# Fitting a nanobody to a DUF4911 protein

A phenylalanine projects from a helix of the target, a DUF4911 domain-containing protein from Desulfovibrio, and meets CDR1 and CDR2 of the starting nanobody. All structures and binding effects here are computed, so experiments might tell a different story.

Target: MPKAKSPATMPPSLRKRRKPAPALPQPYRSASLLVRIAPENTGLFRFLLEAYDHVAYFTVLEHKTALLRVIFSPHREDETRRALAQMAQSLPLAVEEWP

Starting nanobody: ELQLVESGGGLVQAGGSLTVSCAASGFTFSKYIMGWSRQAPGKERELVAGIKDNGNTYYADTVKGRFTISRDNAKNTLYLQMNSLKPEDTAMYYCARLLSPNPDDGGRAYWGQGTQVTVSG

Predicted complex (target, then binder):
């Protein structure tokens, strides 16, 4: 899966004073996974996912098939995958890599 | 030693009400998200209601407004109040331990043996 292109950093302060502005952190980029569930289970998926302390969010890419994009900070990828594996014990779901 | 024991099922007329209960033992009940599944003959198991440790609930669209899930953590008991029952609610109803919010707890999903609810009329 191709990574998102790194956003440009903001330029240093243009003030005449010698101390430059601190470098801004790199803009965050998200990571994603595809998840397939039965369409009637979208509410259950939300109910269970929300139990994991905002580990990830999702959007519906296709309503008829309940193809979901699960979105998370890259540093929480392992936590997100473990949450989805746990949820899979209670509802049929398939995890696919984001293209 | 992990046990989920359902009770309270039976025969009820359409439009009637029934409460099923689940006694839980062998785990820390208050830490888990709990739920009720049902399975009718020839159909797949369906989770109809869920309840989090903080009291937040989930209901399937097919039962929303008619069913109420609740829990008593002091008694390790889960309840499902079913009102305005319809023949299509006829199913075996299973108590379910769904998950603990902590992914590292290692807790597995578990279902009881079920209690039969039959709605005639």
């Amino acid at each position: 899966m191709p990574k998102a292109k790194s956003p440009a950093t903001m330029p240093p302060s243009l003030r005449k004073r010698r101390k430059p502005a601190p470098a801004l952190p790199q803009p965050y980029r998200s990571a994603s996974l595809l998840v397939r569930i039965a369409p009637e289970n979208t509410g259950l998926f939300r109910f269970l996912l929300e139990a994991y302390d905002h580990v990830a969010y999702f959007t519906v890419l296709e309503h008829k098939t309940a193809l979901l994009r699960v979105i998370f900070s890259p540093h929480r990828e392992d936590e997100t995958r473990r949450a989805l594996a746990q949820m899979a014990q209670s509802l049929p779901l398939a995890v696919e890599e984001w293209p | 030693e992990l046990q989920l024991v359902e009770s309270g099922g039976g025969l009820v007329q359409a439009g009637g009400s029934l409460t099923v209960s689940c006694a839980a033992s062998g785990f820390t009940f208050s830490k888990y998200i709990m739920g009720w599944s049902r399975q009718a003959p020839g159909k797949e198991r369906e989770l109809v209601a869920g309840i989090k440790d903080n009291g937040n609930t989930y209901y399937a669209d097919t039962v929303k407004g008619r069913f109420t899930i609740s829990r008593d953590n002091a008694k390790n008991t889960l309840y499902l109040q079913m009102n305005s029952l319809k023949p299509e609610d006829t199913a075996m109803y299973y108590c379910a331990r769904l998950l603990s919010p902590n992914p590292d707890d290692g807790g597995r999903a578990y279902w009881g043996q079920g209690t039969q609810v039959t709605v005639s009329g």

Numbering runs sequentially along each chain. Swaps are always in the binder, and each trial is compared with the baseline, the best design so far.

## CDR3 and CDR2 against the helices

Trial 1. Binder Leu98 rests on target Ser90 and forms a backbone hydrogen bond with it, while binder Asn102 has no stable contact. What does L98D/N102Y do?

Prediction: It underperforms badly in silico, with no reliable pose. Burying a charge at 98 may be costly, but neither swap is isolated.

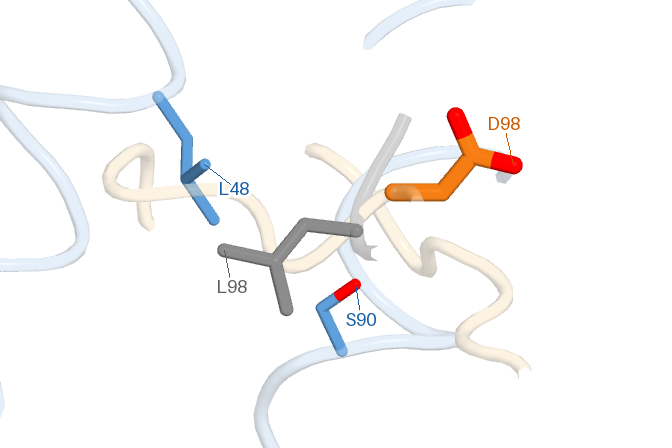
L98D is overlaid on the baseline pose, with the old side chain gray, the new one orange, and target Leu48 and Ser90 blue. In every panel, a dashed line is a polar contact in that particular model; the text goes by what most predictions agree on, which may be fewer bonds.

Trial 2. Binder Lys52 pairs with target Glu50, lies against target Phe47 and hydrogen-bonds to its backbone. What if it changes along with Leu98, in K52G/L98H?

Prediction: The pair greatly underperforms. His98 hydrogen-bonds to target Ser90, but Gly52 only grazes Phe47. The lost salt bridge and packing probably contribute.

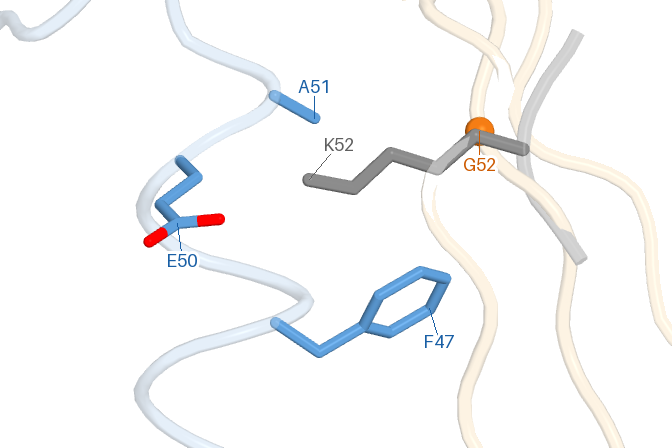
K52G is shown with target Phe47, Glu50 and Ala51.

Trial 3. Binder Gly50 and Thr57 both brush target Phe47. How does G50W/T57I fare?

Prediction: It underperforms severely and cannot be placed with confidence. Tryptophan may need more room than glycine leaves.

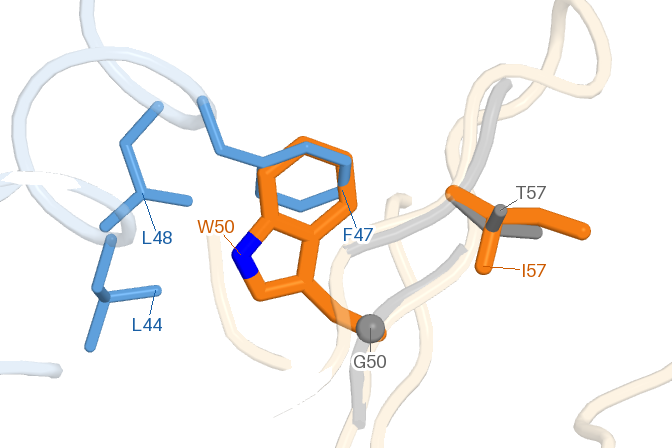
G50W/T57I is overlaid on the baseline pose near target Leu44, Phe47 and Leu48.

Trial 4. Binder Ala109 meets target Gln89 through packing and a backbone hydrogen bond. What follows from A109D?

Prediction: The variant underperforms. Asp109 keeps those contacts and bonds to target Ser90, but binder Leu98 loses its own bond there, and CDR3 slips off target Met87 and Ala51. The new bond may come at its neighbors' expense.

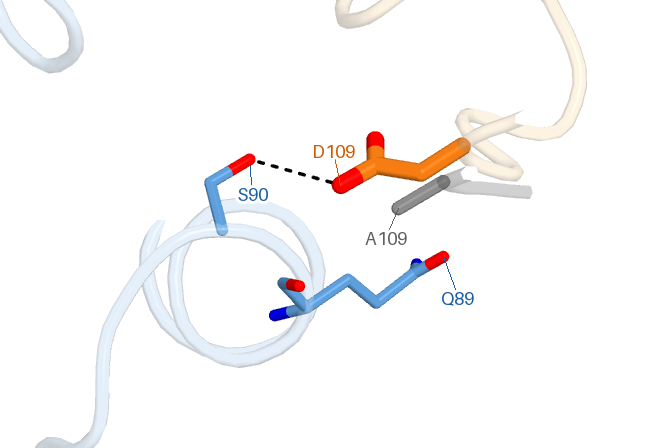
A109D appears beside target Gln89 and Ser90.

## Around CDR2

Trial 5. What happens when G50F alone replaces the glycine skimming target Phe47?

Prediction: It underperforms heavily, with no dependable pose. Bulk at binder position 50 seems sufficient to disrupt the fit.

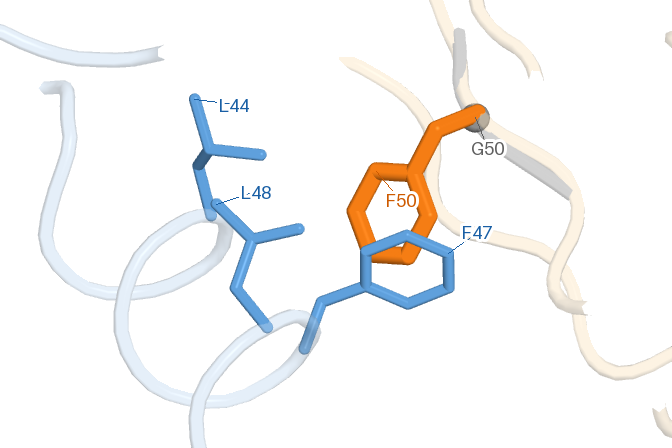
G50F is overlaid on the baseline pose near target Leu44, Phe47 and Leu48.

Trial 6. Binder Tyr58 lies across target Gly43, Leu44 and Phe47. What comes of removing its hydroxyl with Y58F?

Prediction: The swap underperforms by a wide margin, and the pose becomes uncertain. A polar group may matter here, although tyrosine's contacts do not explain why.

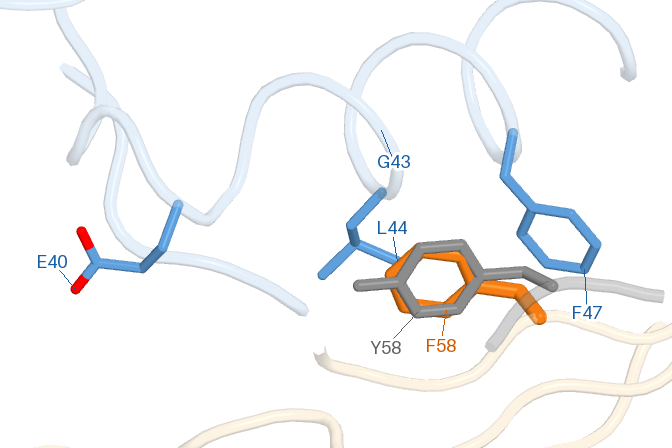
Y58F is shown with target Glu40, Gly43, Leu44 and Phe47.

Trial 7. Binder Leu99 nestles among target Leu48, Tyr52 and Met87. How does changing it together with Tyr58, in Y58N/L99D, turn out?

Prediction: This design strongly underperforms and finds no convincing pose. A carboxylate probably suits that greasy patch poorly.

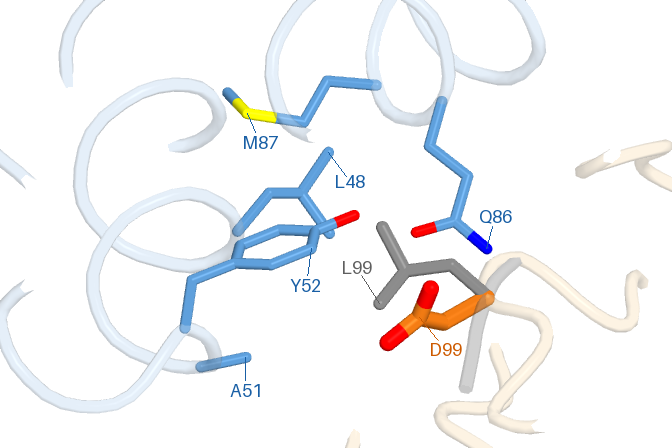
L99D is overlaid on the baseline pose near target Leu48, Tyr52 and Met87.

Trial 8. Unlike Tyr58, binder Tyr59 has no lasting target contact. What does Y58N/Y59F do?

Prediction: It outperforms in silico and becomes the baseline. Asn58 hydrogen-bonds to the backbone of target Gly43 and still touches Phe47. The pose shifts, bringing binder Asp61 into a backbone bond with target Glu40 and binder Leu47 onto target Leu91, while some CDR3 contacts lapse. The added framework contact may explain the gain, and tolerance of Asn58 points to L99D as the previous trial's problem.

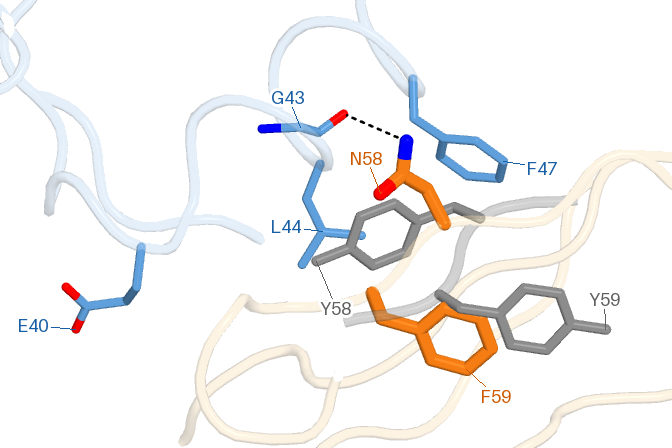
Y58N/Y59F appears with target Glu40, Gly43, Leu44 and Phe47.

## The CDR3 loop and the CDR2 flank

Trial 9. Binder Gly50 lightly touches target Leu44 and Phe47, as binder Gly107 does target Gln86 and Gln89. What is the effect of G50I/G107P?

Prediction: The pair underperforms sharply, leaving no trustworthy pose. Crowding at 50 would fit the earlier trials, though proline could also distort CDR3.

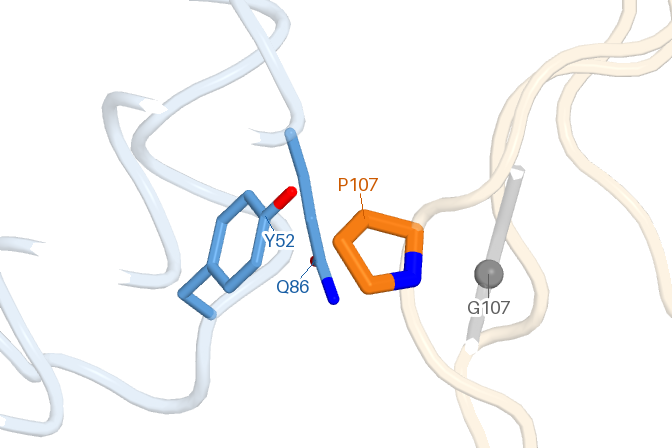
G107P is overlaid on the baseline pose near target Tyr52 and Gln86.

Trial 10. Binder Asp104 just reaches target Arg82. How does D104H compare?

Prediction: It outperforms and is carried forward. His104 contacts and hydrogen-bonds to target Glu79, while binder Leu99 and Gly107 engage target Gln86. Removing a negative charge near Glu79 may matter as much as adding histidine.

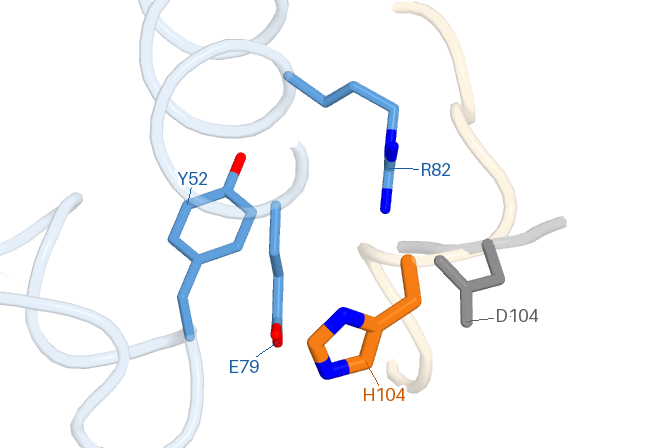
D104H is shown with target Tyr52, Glu79 and Arg82.

Trial 11. Binder Asn56 grazes target Phe47, and binder Gly107 makes a backbone bond to target Gln86. What about N56G/G107T?

Prediction: It roughly matches the baseline and is not kept. Thr107 preserves the bond, which needs no particular side chain, while binder Lys52 loses its bond to target Phe47.

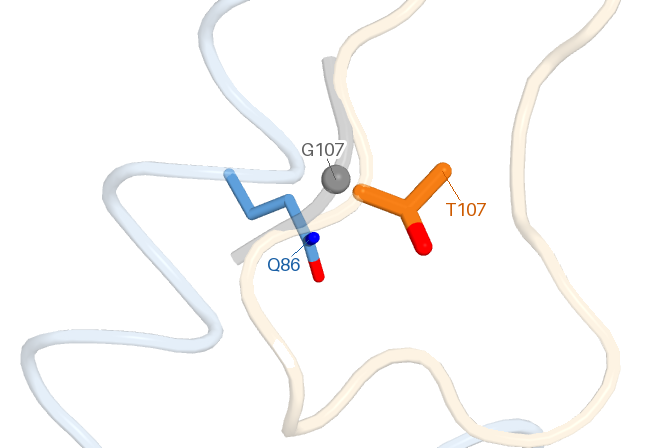
G107T appears beside target Gln86.

Trial 12. What does N56G do alone, at the edge of target Phe47?

Prediction: It underperforms. Gly56 still grazes that residue, but binder Lys52, Pro103 and His104 lose hydrogen bonds to the target. Glycine may loosen CDR2, a cost Thr107 perhaps offsets in trial 11.

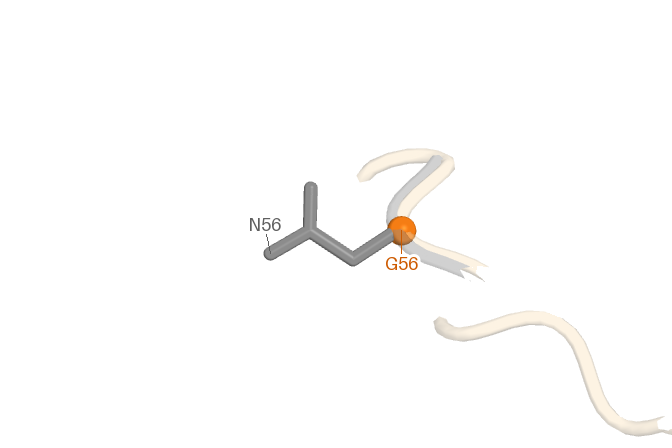
N56G is shown with no target residue near enough to draw.

Trial 13. Neither Pro101 nor Asp105 of the binder touches the target consistently. What results from P101V/D105G?

Prediction: The pair outperforms, and both swaps join the baseline. Val101 brushes target Ala51, while Gly105 and Gly107 gain backbone bonds to target Gln86 and Gln89, respectively. Binder Lys52, Pro103 and His104 give up hydrogen bonds, so those appear dispensable. A more flexible loop may settle closer to the helix, though either swap could be responsible.

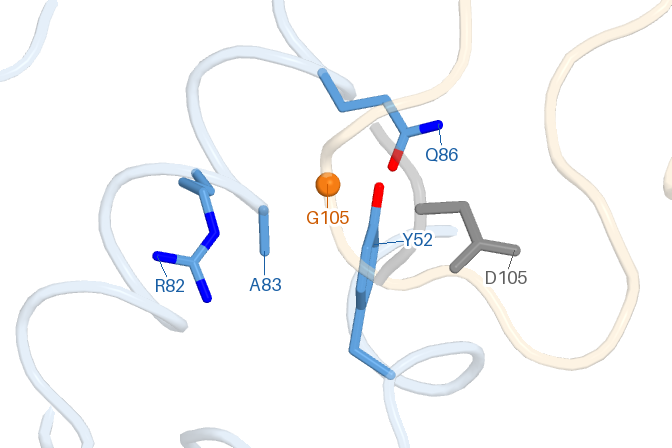
D105G is shown near target Tyr52, Arg82, Ala83 and Gln86, with the old binder overlaid on the new pose.

Trial 14. Binder Asn58 bonds to target Gly43, and binder Arg108 skims target Gln86 and Gln89. How does N58M/R108S fare?

Prediction: It underperforms markedly. Met58 covers target Gly43, Leu44 and Phe47 without the hydrogen bond, and CDR3's newly gained backbone bonds disappear. This fits a preference for polarity at 58, but Ser108 may share the blame.

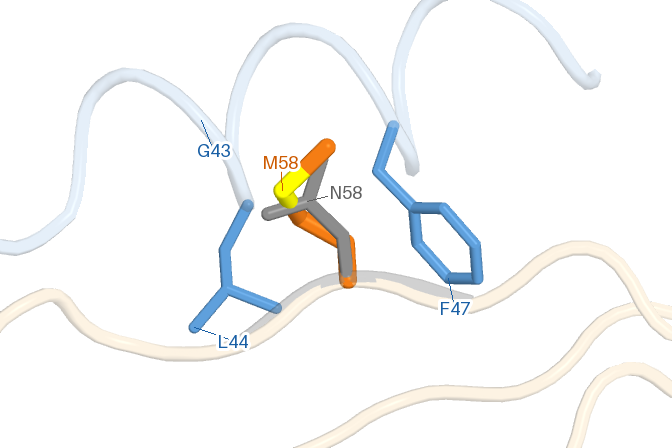
N58M appears with target Gly43, Leu44 and Phe47.

## The target's Tyr52 patch and its rim

Trial 15. Binder Pro103 sits against target Ala51 and Tyr52. What does P103S change?

Prediction: Serine underperforms proline in silico. It retains only Tyr52, while binder Leu99 loses packing and Gly105 loses its bond. The proline ring probably shapes the loop.

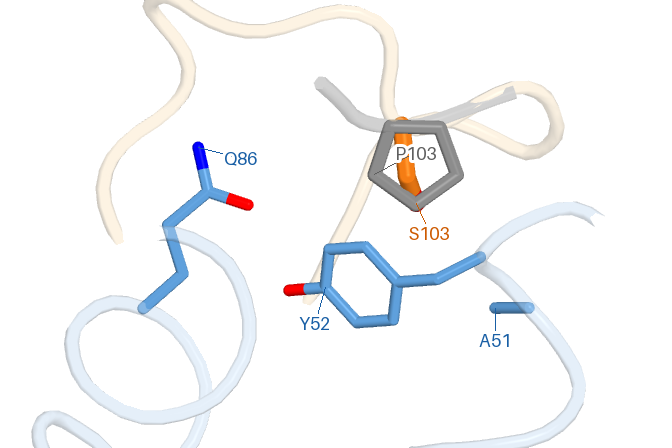
P103S is shown with target Ala51, Tyr52 and Gln86.

Trial 16. Binder Ile33 touches target Phe47, and binder Leu99 now meets target Leu48, Tyr52 and Gln86. Where does I33V/L99P land?

Prediction: It underperforms. Val33 still reaches Phe47, but Pro99 keeps only Gln86, and binder Pro103 leaves its patch. New contacts elsewhere apparently cannot replace that packing.

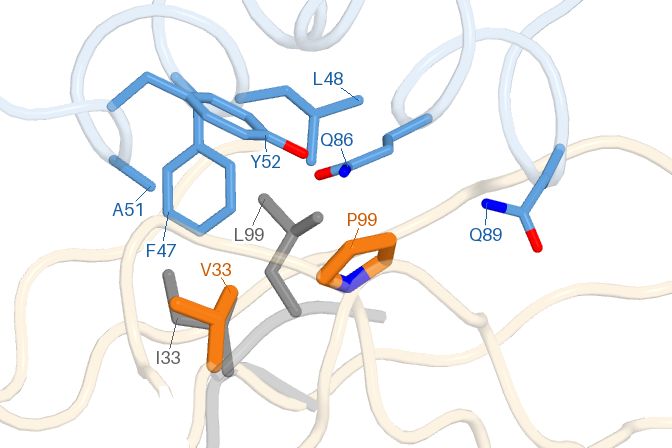
I33V/L99P appears with target Phe47, Leu48, Tyr52 and Gln86.

Trial 17. Binder Phe59 grazes target Leu44, while binder His104 now only brushes target Arg82 and Gln86. What does F59Y/H104S do?

Prediction: Performance is about level, and the baseline stays. Both new residues make only glancing contact. This suggests that Asn58 drives the gain in trial 8 and that position 104 no longer needs histidine.

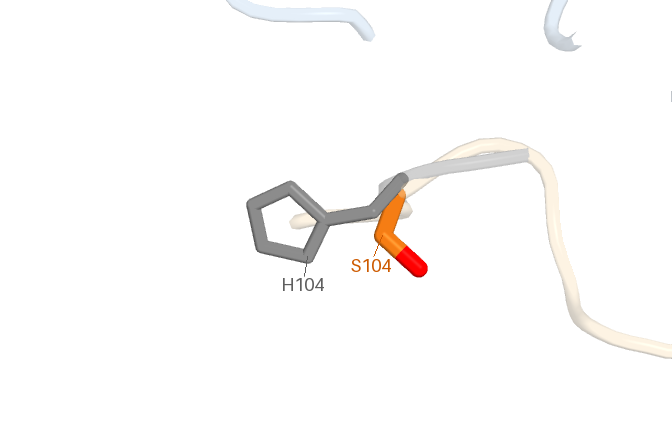
H104S is shown with no target residue within drawing range.

Trial 18. What happens when L99A shortens the side chain facing target Leu48, Tyr52 and Gln86?

Prediction: The variant underperforms drastically. Ala99 scarcely reaches Tyr52, and binder Thr62, Pro103 and Gly105 also lose contacts. Leucine's nonpolar bulk seems to anchor the loop.

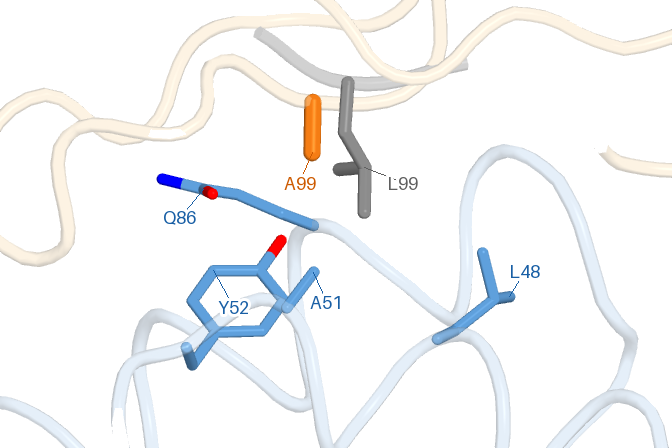
L99A appears with target Leu48, Ala51, Tyr52 and Gln86.

Trial 19. With binder Asn56 skimming target Phe47 and binder Pro103 on target Ala51 and Tyr52, how does N56M/P103V compare?

Prediction: It underperforms. Met56 adds no contact, and Val103 loses Ala51 just as serine does. Binder Leu99 and Gly105 again lose contacts, suggesting that a nonpolar side chain cannot stand in for proline's shape, though Met56 may contribute.

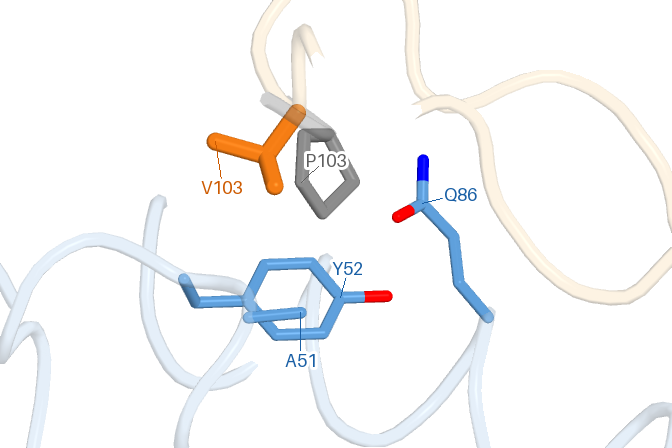
P103V is shown with target Ala51, Tyr52 and Gln86.

## The whole interface

The best design comes from trial 13 and carries Y58N/Y59F/P101V/D104H/D105G. It far outperforms the start in silico, with a confidently predicted interface.

Final nanobody: ELQLVESGGGLVQAGGSLTVSCAASGFTFSKYIMGWSRQAPGKERELVAGIKDNGNTNFADTVKGRFTISRDNAKNTLYLQMNSLKPEDTAMYYCARLLSVNPHGGGRAYWGQGTQVTVSG

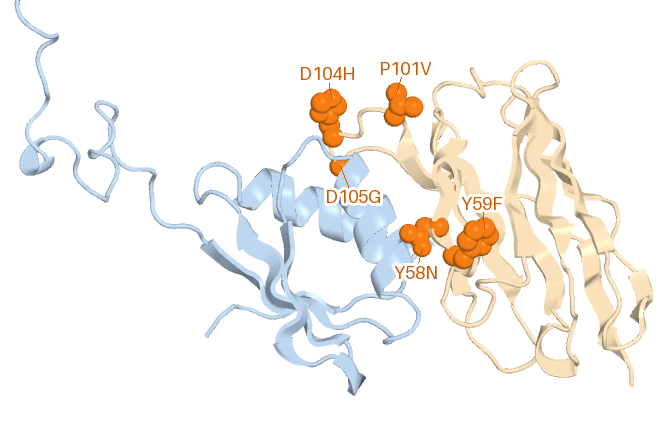
The final complex shows the target in pale blue and the binder in pale orange, with side chains that differ from the start as orange spheres.

Around target Phe47, the predictions favor a nonpolar binder residue at 33, Lys52 paired with target Glu50, a tiny Gly50, and a polar Asn58 reaching the backbone of target Gly43. The framework extends this surface, with binder Leu47 on target Leu44 and Leu91, binder Asp61 and Thr62 on target Glu40, and binder Trp111 on target Gln89 and Ser90.

In CDR3, they favor a full-sized Leu99 and a rigid Pro103 against the target's Tyr52 patch, with binder Gly105, Gly107 and Ala109 offering backbone bonds to the target's Gln86 and Gln89 region. Binder positions 59 and 104 look more forgiving. The predictions disfavor bulk at 50, glycine alone at 56, a wholly nonpolar side chain at 58, a shortened one at 99, and aspartate at 109 or, judging from paired swaps, at 98 and 99.